Researcher: The target is Immunity protein 8 from Enterobacterales, or possibly one domain of it, and the binder is a nanobody.

Target sequence: MNIELKGLRSLETEDSLINYWPTDPANFGCWIRAMIGPDDQDGAEAFDMLVCTPGWLQNELASNKALSGKGMIIVEEYDYDEILSYVEKKVIACNDSDWSKAAIKLSRFSFWEYEDYQP

Starting nanobody: ELQLVESGGGLVQAGGSLTVSCAASGRTFSELALGWSRQAPGKERELVAGIAETDKTRYADTVKGRFTISRDNAKNTLYLQMNSLKPEDTAMYYCAAFESSGGFDTSQYWGQGTQVTVSG

Where do they meet?

Modeller: The site centres on a target loop running from Y20 to P25, with W31, L50 and W56 forming a hydrophobic patch and E77, D79 and D81 an acidic one. All structures and changes in binding here are computed, not measured. Numbering runs sequentially along each chain, without an antibody scheme. Replacements are always in the binder, and the residues they contact are the target's.

Researcher: In CDR3, F104 rests against E12, W31, L50 and W56, while T106 hydrogen-bonds to E12 and touches T13 and Y20. Do F to M at position 104 and T to Y at 106 compromise predicted binding?

Modeller: No, they are a predicted improvement, and this variant becomes the running best. M104 keeps the hydrophobic patch, trading E12 for G29 and C30. Y106 lies against E12, T13, Y20 and W21 and hydrogen-bonds to the W21 backbone. Binder F98 and S100 gain hydrogen bonds to T23, and Q108 gains one to N19. Flexible methionine and a broad ring may fit the surface more closely, though their contributions can't be separated.

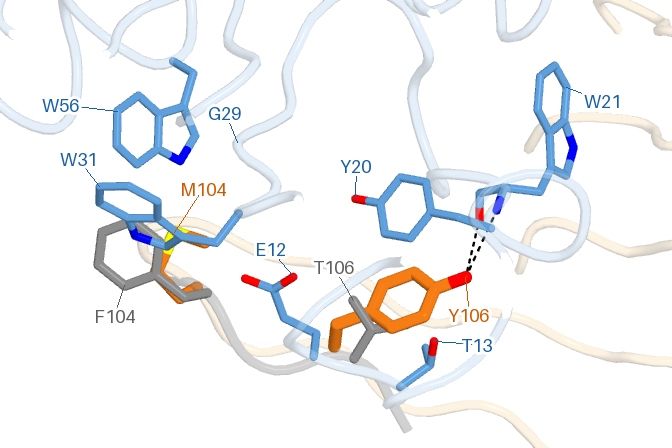
F to M at 104 and T to Y at 106, with old side chains gray, new ones orange, and target residues including W21, W31 and W56 blue. In every panel, a dashed line is a polar contact in that particular model; the text counts only contacts that most of the models share.

Researcher: Beside that tyrosine, Q108 touches T13 and bonds to the N19 backbone. Do Y to R at position 106 and Q to D at 108 render the binder less effective?

Modeller: Yes, far less effective in the prediction, with no reliable placement on the target. Losing the ring's packing while adding two charges may be responsible.

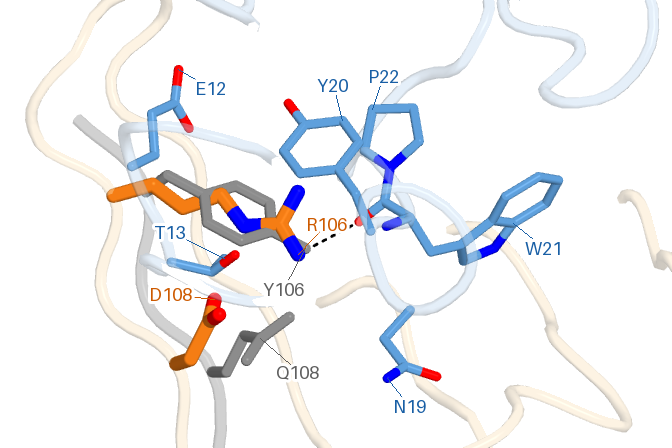
Y to R at 106 and Q to D at 108, near target T13, N19 and W21.

Researcher: A52 in CDR2 sits against W21 and P25, and S100 in CDR3 hydrogen-bonds to T23. Are A to S at position 52 and S to Q at 100 harmful or helpful?

Modeller: Very harmful, as modelled, and the binder's position becomes uncertain. A hydroxyl may suit alanine's nonpolar surroundings poorly, but this pair can't establish that.

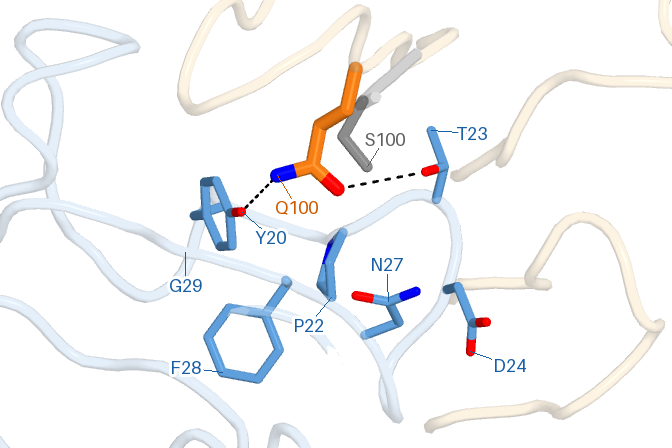
S to Q at 100, near target T23, F28 and G29.

Researcher: In CDR1, E31 grazes T23 and A33 rests on it. In CDR2, A52 meets W21 and P25, while K56 touches P25 and forms a salt bridge with E77. If we swap in E to Y at position 31, A to Y at 33, A to F at 52 and K to N at 56, does the binder hold on differently?

Modeller: Yes, it is predicted to lose much of its hold, with no convincing arrangement. Three added rings could crowd the target loop, and asparagine can't keep the salt bridge.

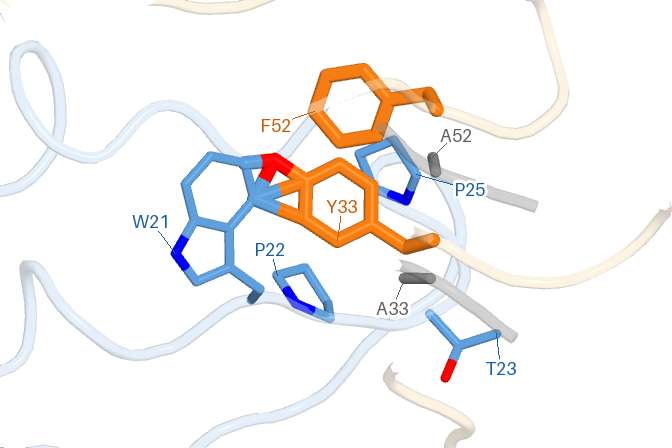
A to Y at 33 and A to F at 52, near target W21, T23 and P25.

Researcher: Suppose we have A to S at position 52, E to R at 53, M to R at 104 and Y to T at 106. E53 pairs backbone to backbone with T23, A52 and Y106 both touch W21, and M104 covers the hydrophobic patch. Would this be a poorer binder?

Modeller: Yes, a far poorer one is predicted, with no dependable contacts. Arginine's charge on the hydrophobic patch is one plausible cause among several.

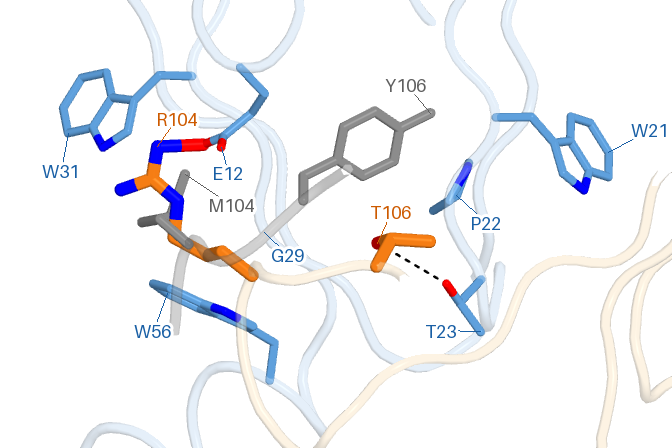
M to R at 104 and Y to T at 106, near target W21, W31 and W56.

Researcher: A52 contacts W21 and P25, whereas S107 in CDR3 has no consistent partner. Do A to S at position 52 and S to K at 107 compromise binding?

Modeller: Yes, predicted binding suffers severely, and the complex is unresolved. Every variant with serine at 52 has fared badly, which casts suspicion on it, although it never appears alone.

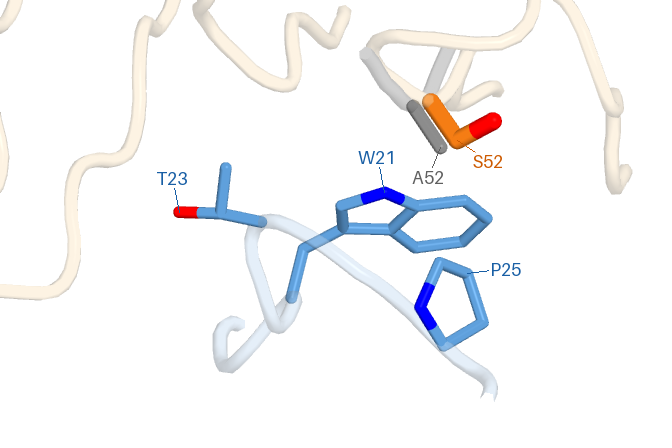
A to S at 52, near target W21, T23 and P25.

Researcher: Y106 spans E12, T13, Y20 and W21, and Q108 meets T13 and N19. Do Y to S at position 106 and Q to K at 108 make the binder less effective?

Modeller: Yes, much less effective by prediction, without a trustworthy placement. Serine is probably too small to cover the surface that tyrosine does.

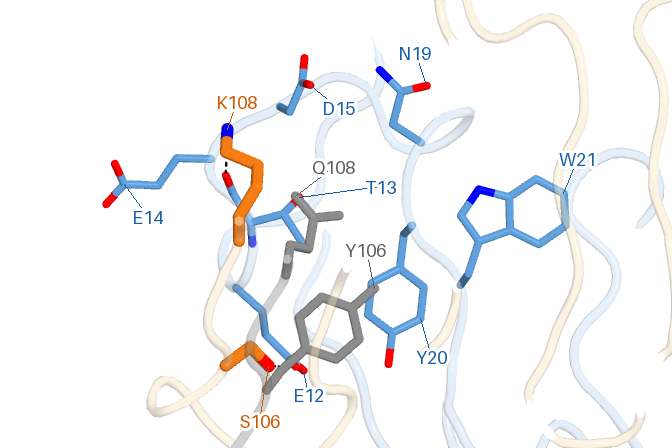
Y to S at 106 and Q to K at 108, near target E12, T13, N19 and Y20.

Researcher: A33 rests on T23, and G50 in CDR2 just brushes W21. Are A to H at position 33 and G to M at 50 harmful or helpful to the complex?

Modeller: Strongly harmful in the model, which finds no clear way to seat the binder. These small residues may leave room that the target loop needs.

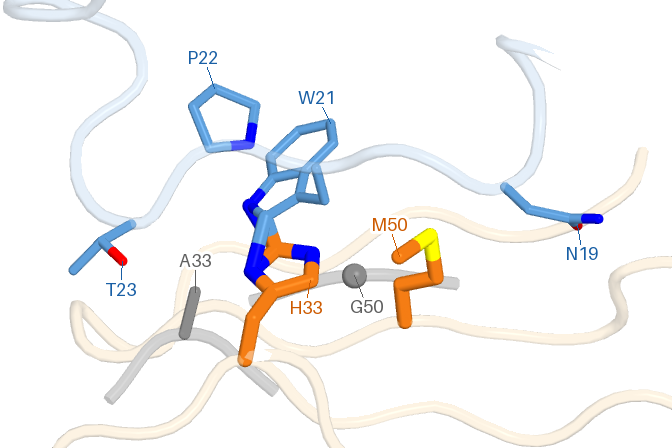
A to H at 33 and G to M at 50, near target W21 and T23.

Researcher: G50 skims W21, and the backbone of G103 in CDR3 hydrogen-bonds to W56 and E60. With G to L at position 50 and G to I at 103 swapped in, does the hold change?

Modeller: Yes, the predicted hold weakens greatly, and the docking is uncertain. Glycine permits close approaches and backbone shapes that branched side chains may prevent.

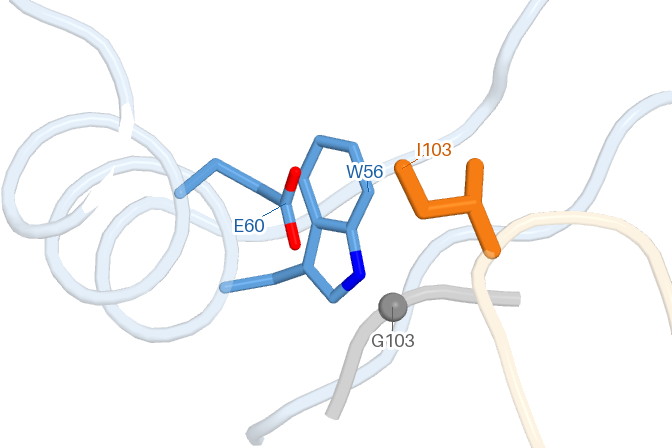
G to I at 103, near target W56 and E60.

Researcher: Suppose we have G to L at position 50, F to M at 98, E to L at 99 and G to N at 102. F98 lies against W21 and bonds to T23 through its backbone. G50 grazes W21, E99 grazes T23, and G102 has no lasting contact. Would binding be poorer?

Modeller: Yes, it is expected to be far poorer, with no settled interface. Removing a ring beside target W21 or crowding that tryptophan from position 50 could each contribute.

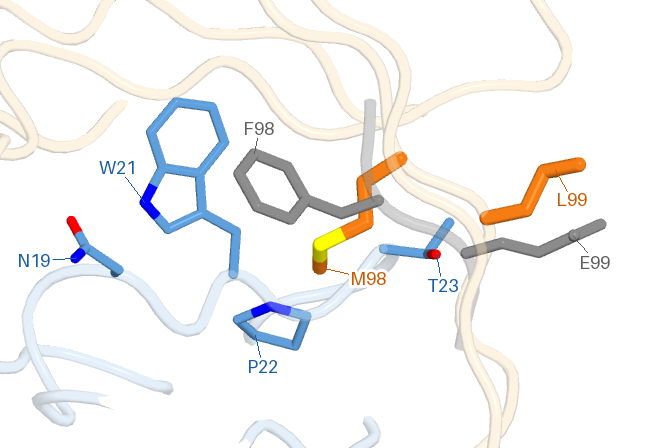
F to M at 98 and E to L at 99, near target W21 and T23.

Researcher: A33 and, faintly, E99 touch T23, G103 bonds to W56 and E60, and Y106 lies by Y20 and W21. Do A to W at position 33, E to N at 99, G to W at 103 and Y to L at 106 compromise binding?

Modeller: Yes, heavily, according to the prediction, and no new contacts can be trusted. Tryptophans may simply not fit where alanine and glycine do.

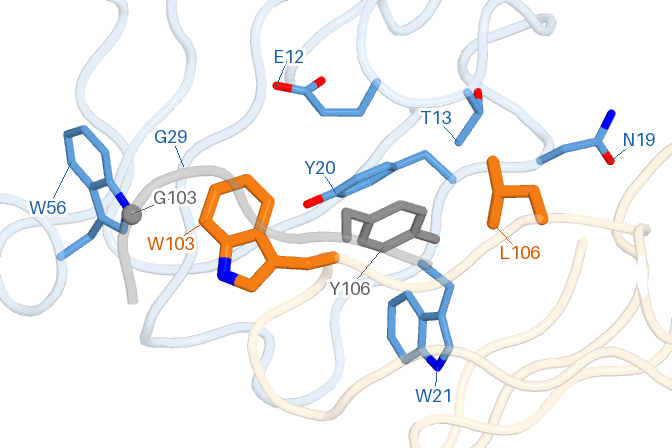
Y to L at 106 and G to W at 103, overlaid on the running best's pose near target Y20, W21 and W56.

Researcher: R58 in CDR2 leans on W21, whose backbone also bonds to Y106. Do R to I at position 58 and Y to F at 106 leave the binder less effective?

Modeller: Yes, far less effective as computed, with its orientation in doubt. Phenylalanine keeps the ring but lacks the hydroxyl, so that hydrogen bond may matter. Losing the long arginine could equally explain it.

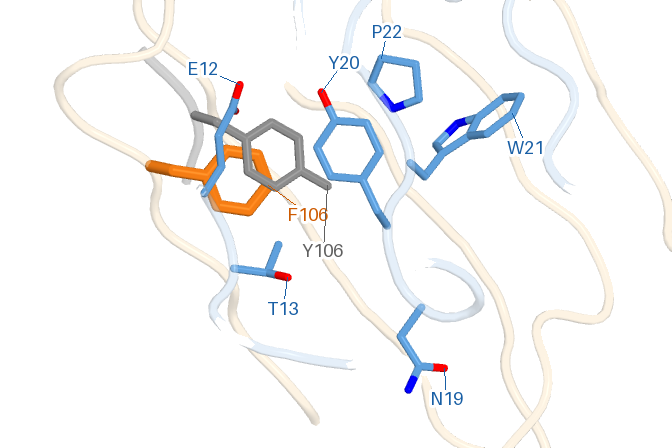
Y to F at 106, near target E12, Y20 and W21.

Researcher: E31 brushes T23, R58 and F98 both meet W21, and Q108 contacts T13 and N19. Are E to L at position 31, R to K at 58, F to D at 98 and Q to N at 108 harmful or helpful?

Modeller: Predicted to be very harmful, with no well-defined complex. Putting a carboxylate in place of a ring against tryptophan is the likeliest problem, though it isn't isolated.

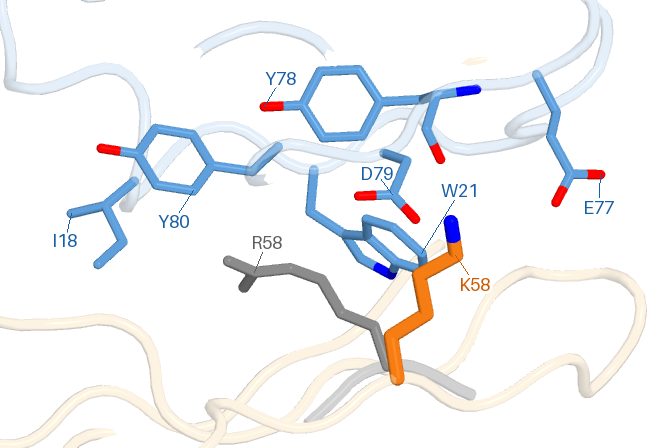
R to K at 58, overlaid on the running best's pose near target W21, D79 and Y80.

Researcher: I51 in CDR2 only just reaches W21, while R58 rests against it. If we swap in I to P at position 51 and R to S at 58, does the binder hold on differently?

Modeller: Yes, its modelled hold drops sharply, and it can't be placed reliably. Proline may distort the backbone, and serine lacks arginine's reach.

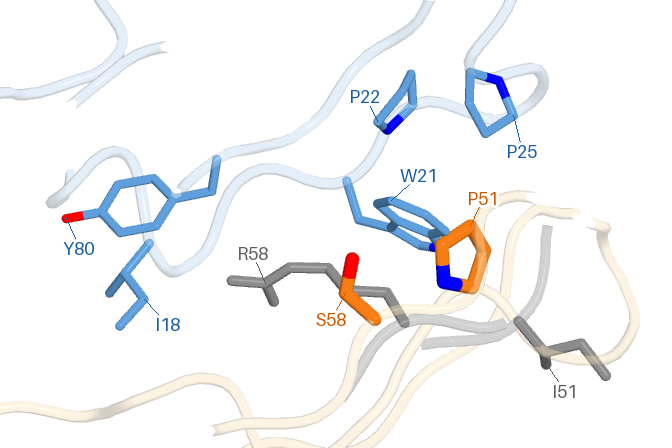
R to S at 58 and I to P at 51, overlaid on the running best's pose near target W21, P25 and Y80.

Researcher: Suppose E to Y at position 53 and K to R at 56 are present. E53 pairs with the T23 backbone, and K56 meets P25 and E77. Would the binder become poorer?

Modeller: Yes, much poorer in the prediction, with no credible binding geometry. The contacts don't explain this, since both the backbone bond and the positive charge could in principle survive.

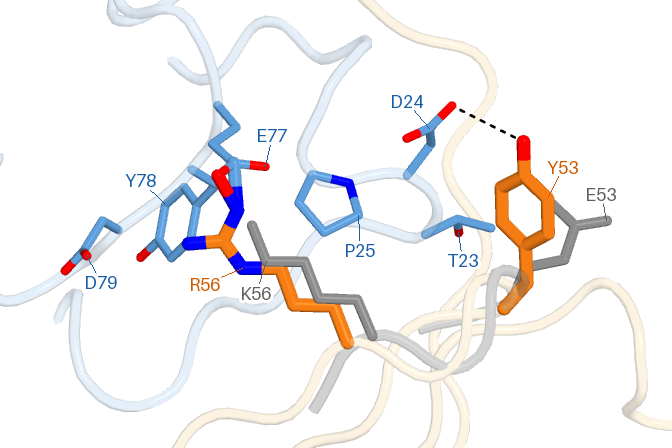
K to R at 56 and E to Y at 53, near target T23, P25 and E77.

Researcher: A33, E53 and S100 all contact T23, while D55 in CDR2 has no regular partner. Do A to G at position 33, E to I at 53, D to G at 55 and S to Q at 100 compromise binding?

Modeller: No, they give a large predicted improvement, and all four carry into the new running best. G33 only brushes P22 and T23. I53 keeps the backbone pairing and lies against T23 and D24, G55 still lacks a partner, and Q100 bonds to T23 and the G29 backbone.

Elsewhere, binder T54 gains contact with P25, K56 bonds to the Y78 backbone, and R58 forms a salt bridge with D81. Binder D61 no longer sits near the like-charged D81, although L47 loses contact with W21 and Q108 loses its N19 bond. Removing two negative charges may suit this acidic target, but no single replacement earns the credit. Because glutamine at 100 is accommodated here, serine at 52 looks the likelier problem in their earlier pairing.

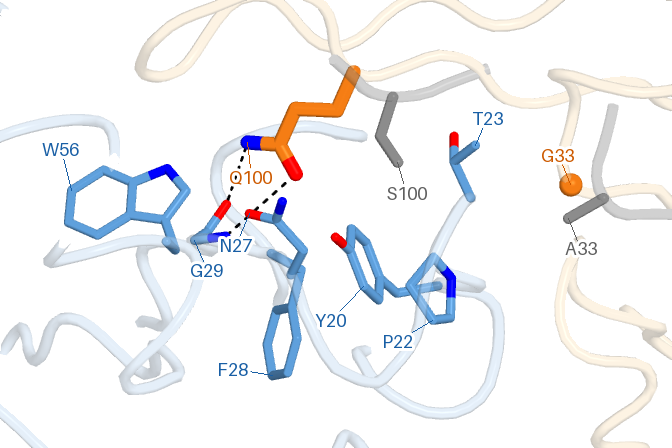
S to Q at 100 and A to G at 33, near target P22, T23 and G29.

Researcher: Now K56 forms salt bridges with E77 and D79, R58 meets W21, Y80 and D81, and I51 and Y106 both hydrogen-bond to W21. Do I to L at position 51, K to E at 56, R to S at 58 and Y to D at 106 render the binder less effective?

Modeller: Yes, it is predicted to be far less effective, with no secure placement. The replacements remove the salt-bridging groups and probably add repulsion near the target's acidic patch and its E12.

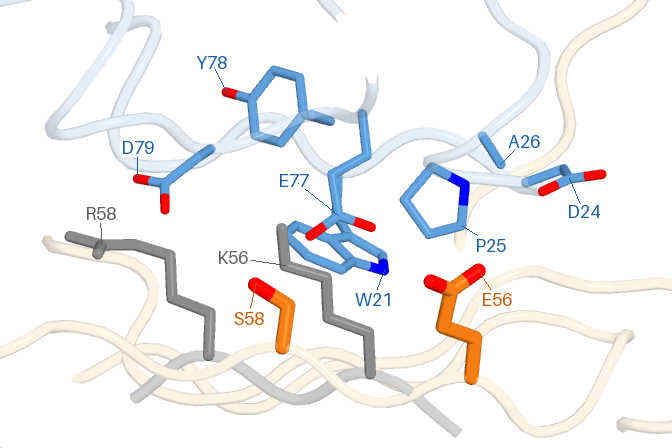
K to E at 56 and R to S at 58, near target W21, E77 and D79.

Researcher: L32 in CDR1 lightly touches T23, and the G103 backbone bonds to W56 and E60. Are L to N at position 32 and G to R at 103 harmful or helpful?

Modeller: Very harmful, by prediction. N32 still grazes T23, and R103 forms a salt bridge with E60, but glycine's backbone bonds are gone. Binder E99 loses its bond to T23, and Q100 and M104 lose their G29 contacts. Arginine probably shifts CDR3, costing more than the salt bridge returns.

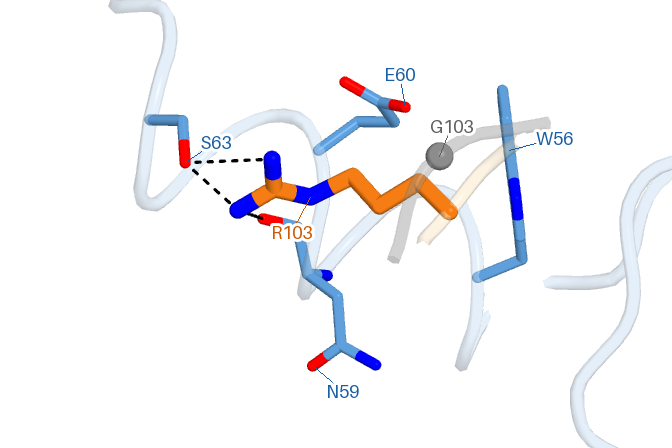
G to R at 103, near target W56 and E60.

Researcher: Which design is best overall?

Modeller: The predictions put the running best far ahead of the start. It carries A to G at position 33, E to I at 53, D to G at 55, S to Q at 100, F to M at 104 and T to Y at 106.

Final sequence: ELQLVESGGGLVQAGGSLTVSCAASGRTFSELGLGWSRQAPGKERELVAGIAITGKTRYADTVKGRFTISRDNAKNTLYLQMNSLKPEDTAMYYCAAFEQSGGMDYSQYWGQGTQVTVSG

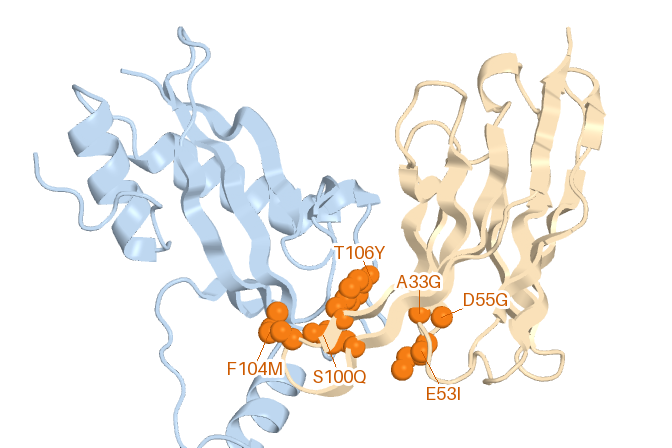
The whole final complex, with the target pale blue, the binder pale orange, and side chains that differ from the start as orange spheres.

Researcher: What does this target want from a binder?

Modeller: The predictions favor enclosing the target's W21 to P25 stretch, with packing from binder A52, I53 and F98 and backbone hydrogen bonds from positions 51, 53 and 98 to 100. They favor tyrosine at 106 for its ring and hydroxyl, a flexible nonpolar methionine at 104 on the hydrophobic patch, and glutamine at 100 reaching target G29. Facing the acidic patch, they favor lysine at 56 and arginine at 58, with fewer acidic residues in CDR2.

They disfavor variants that add bulk at binder positions 33, 50, 52 or 103, put serine at 52, remove the rings at 98 or 106, or put a charge at 104 or an acid at 56. Even conservative replacements aren't assured. Since every variant combines replacements, these preferences for individual positions remain inferences.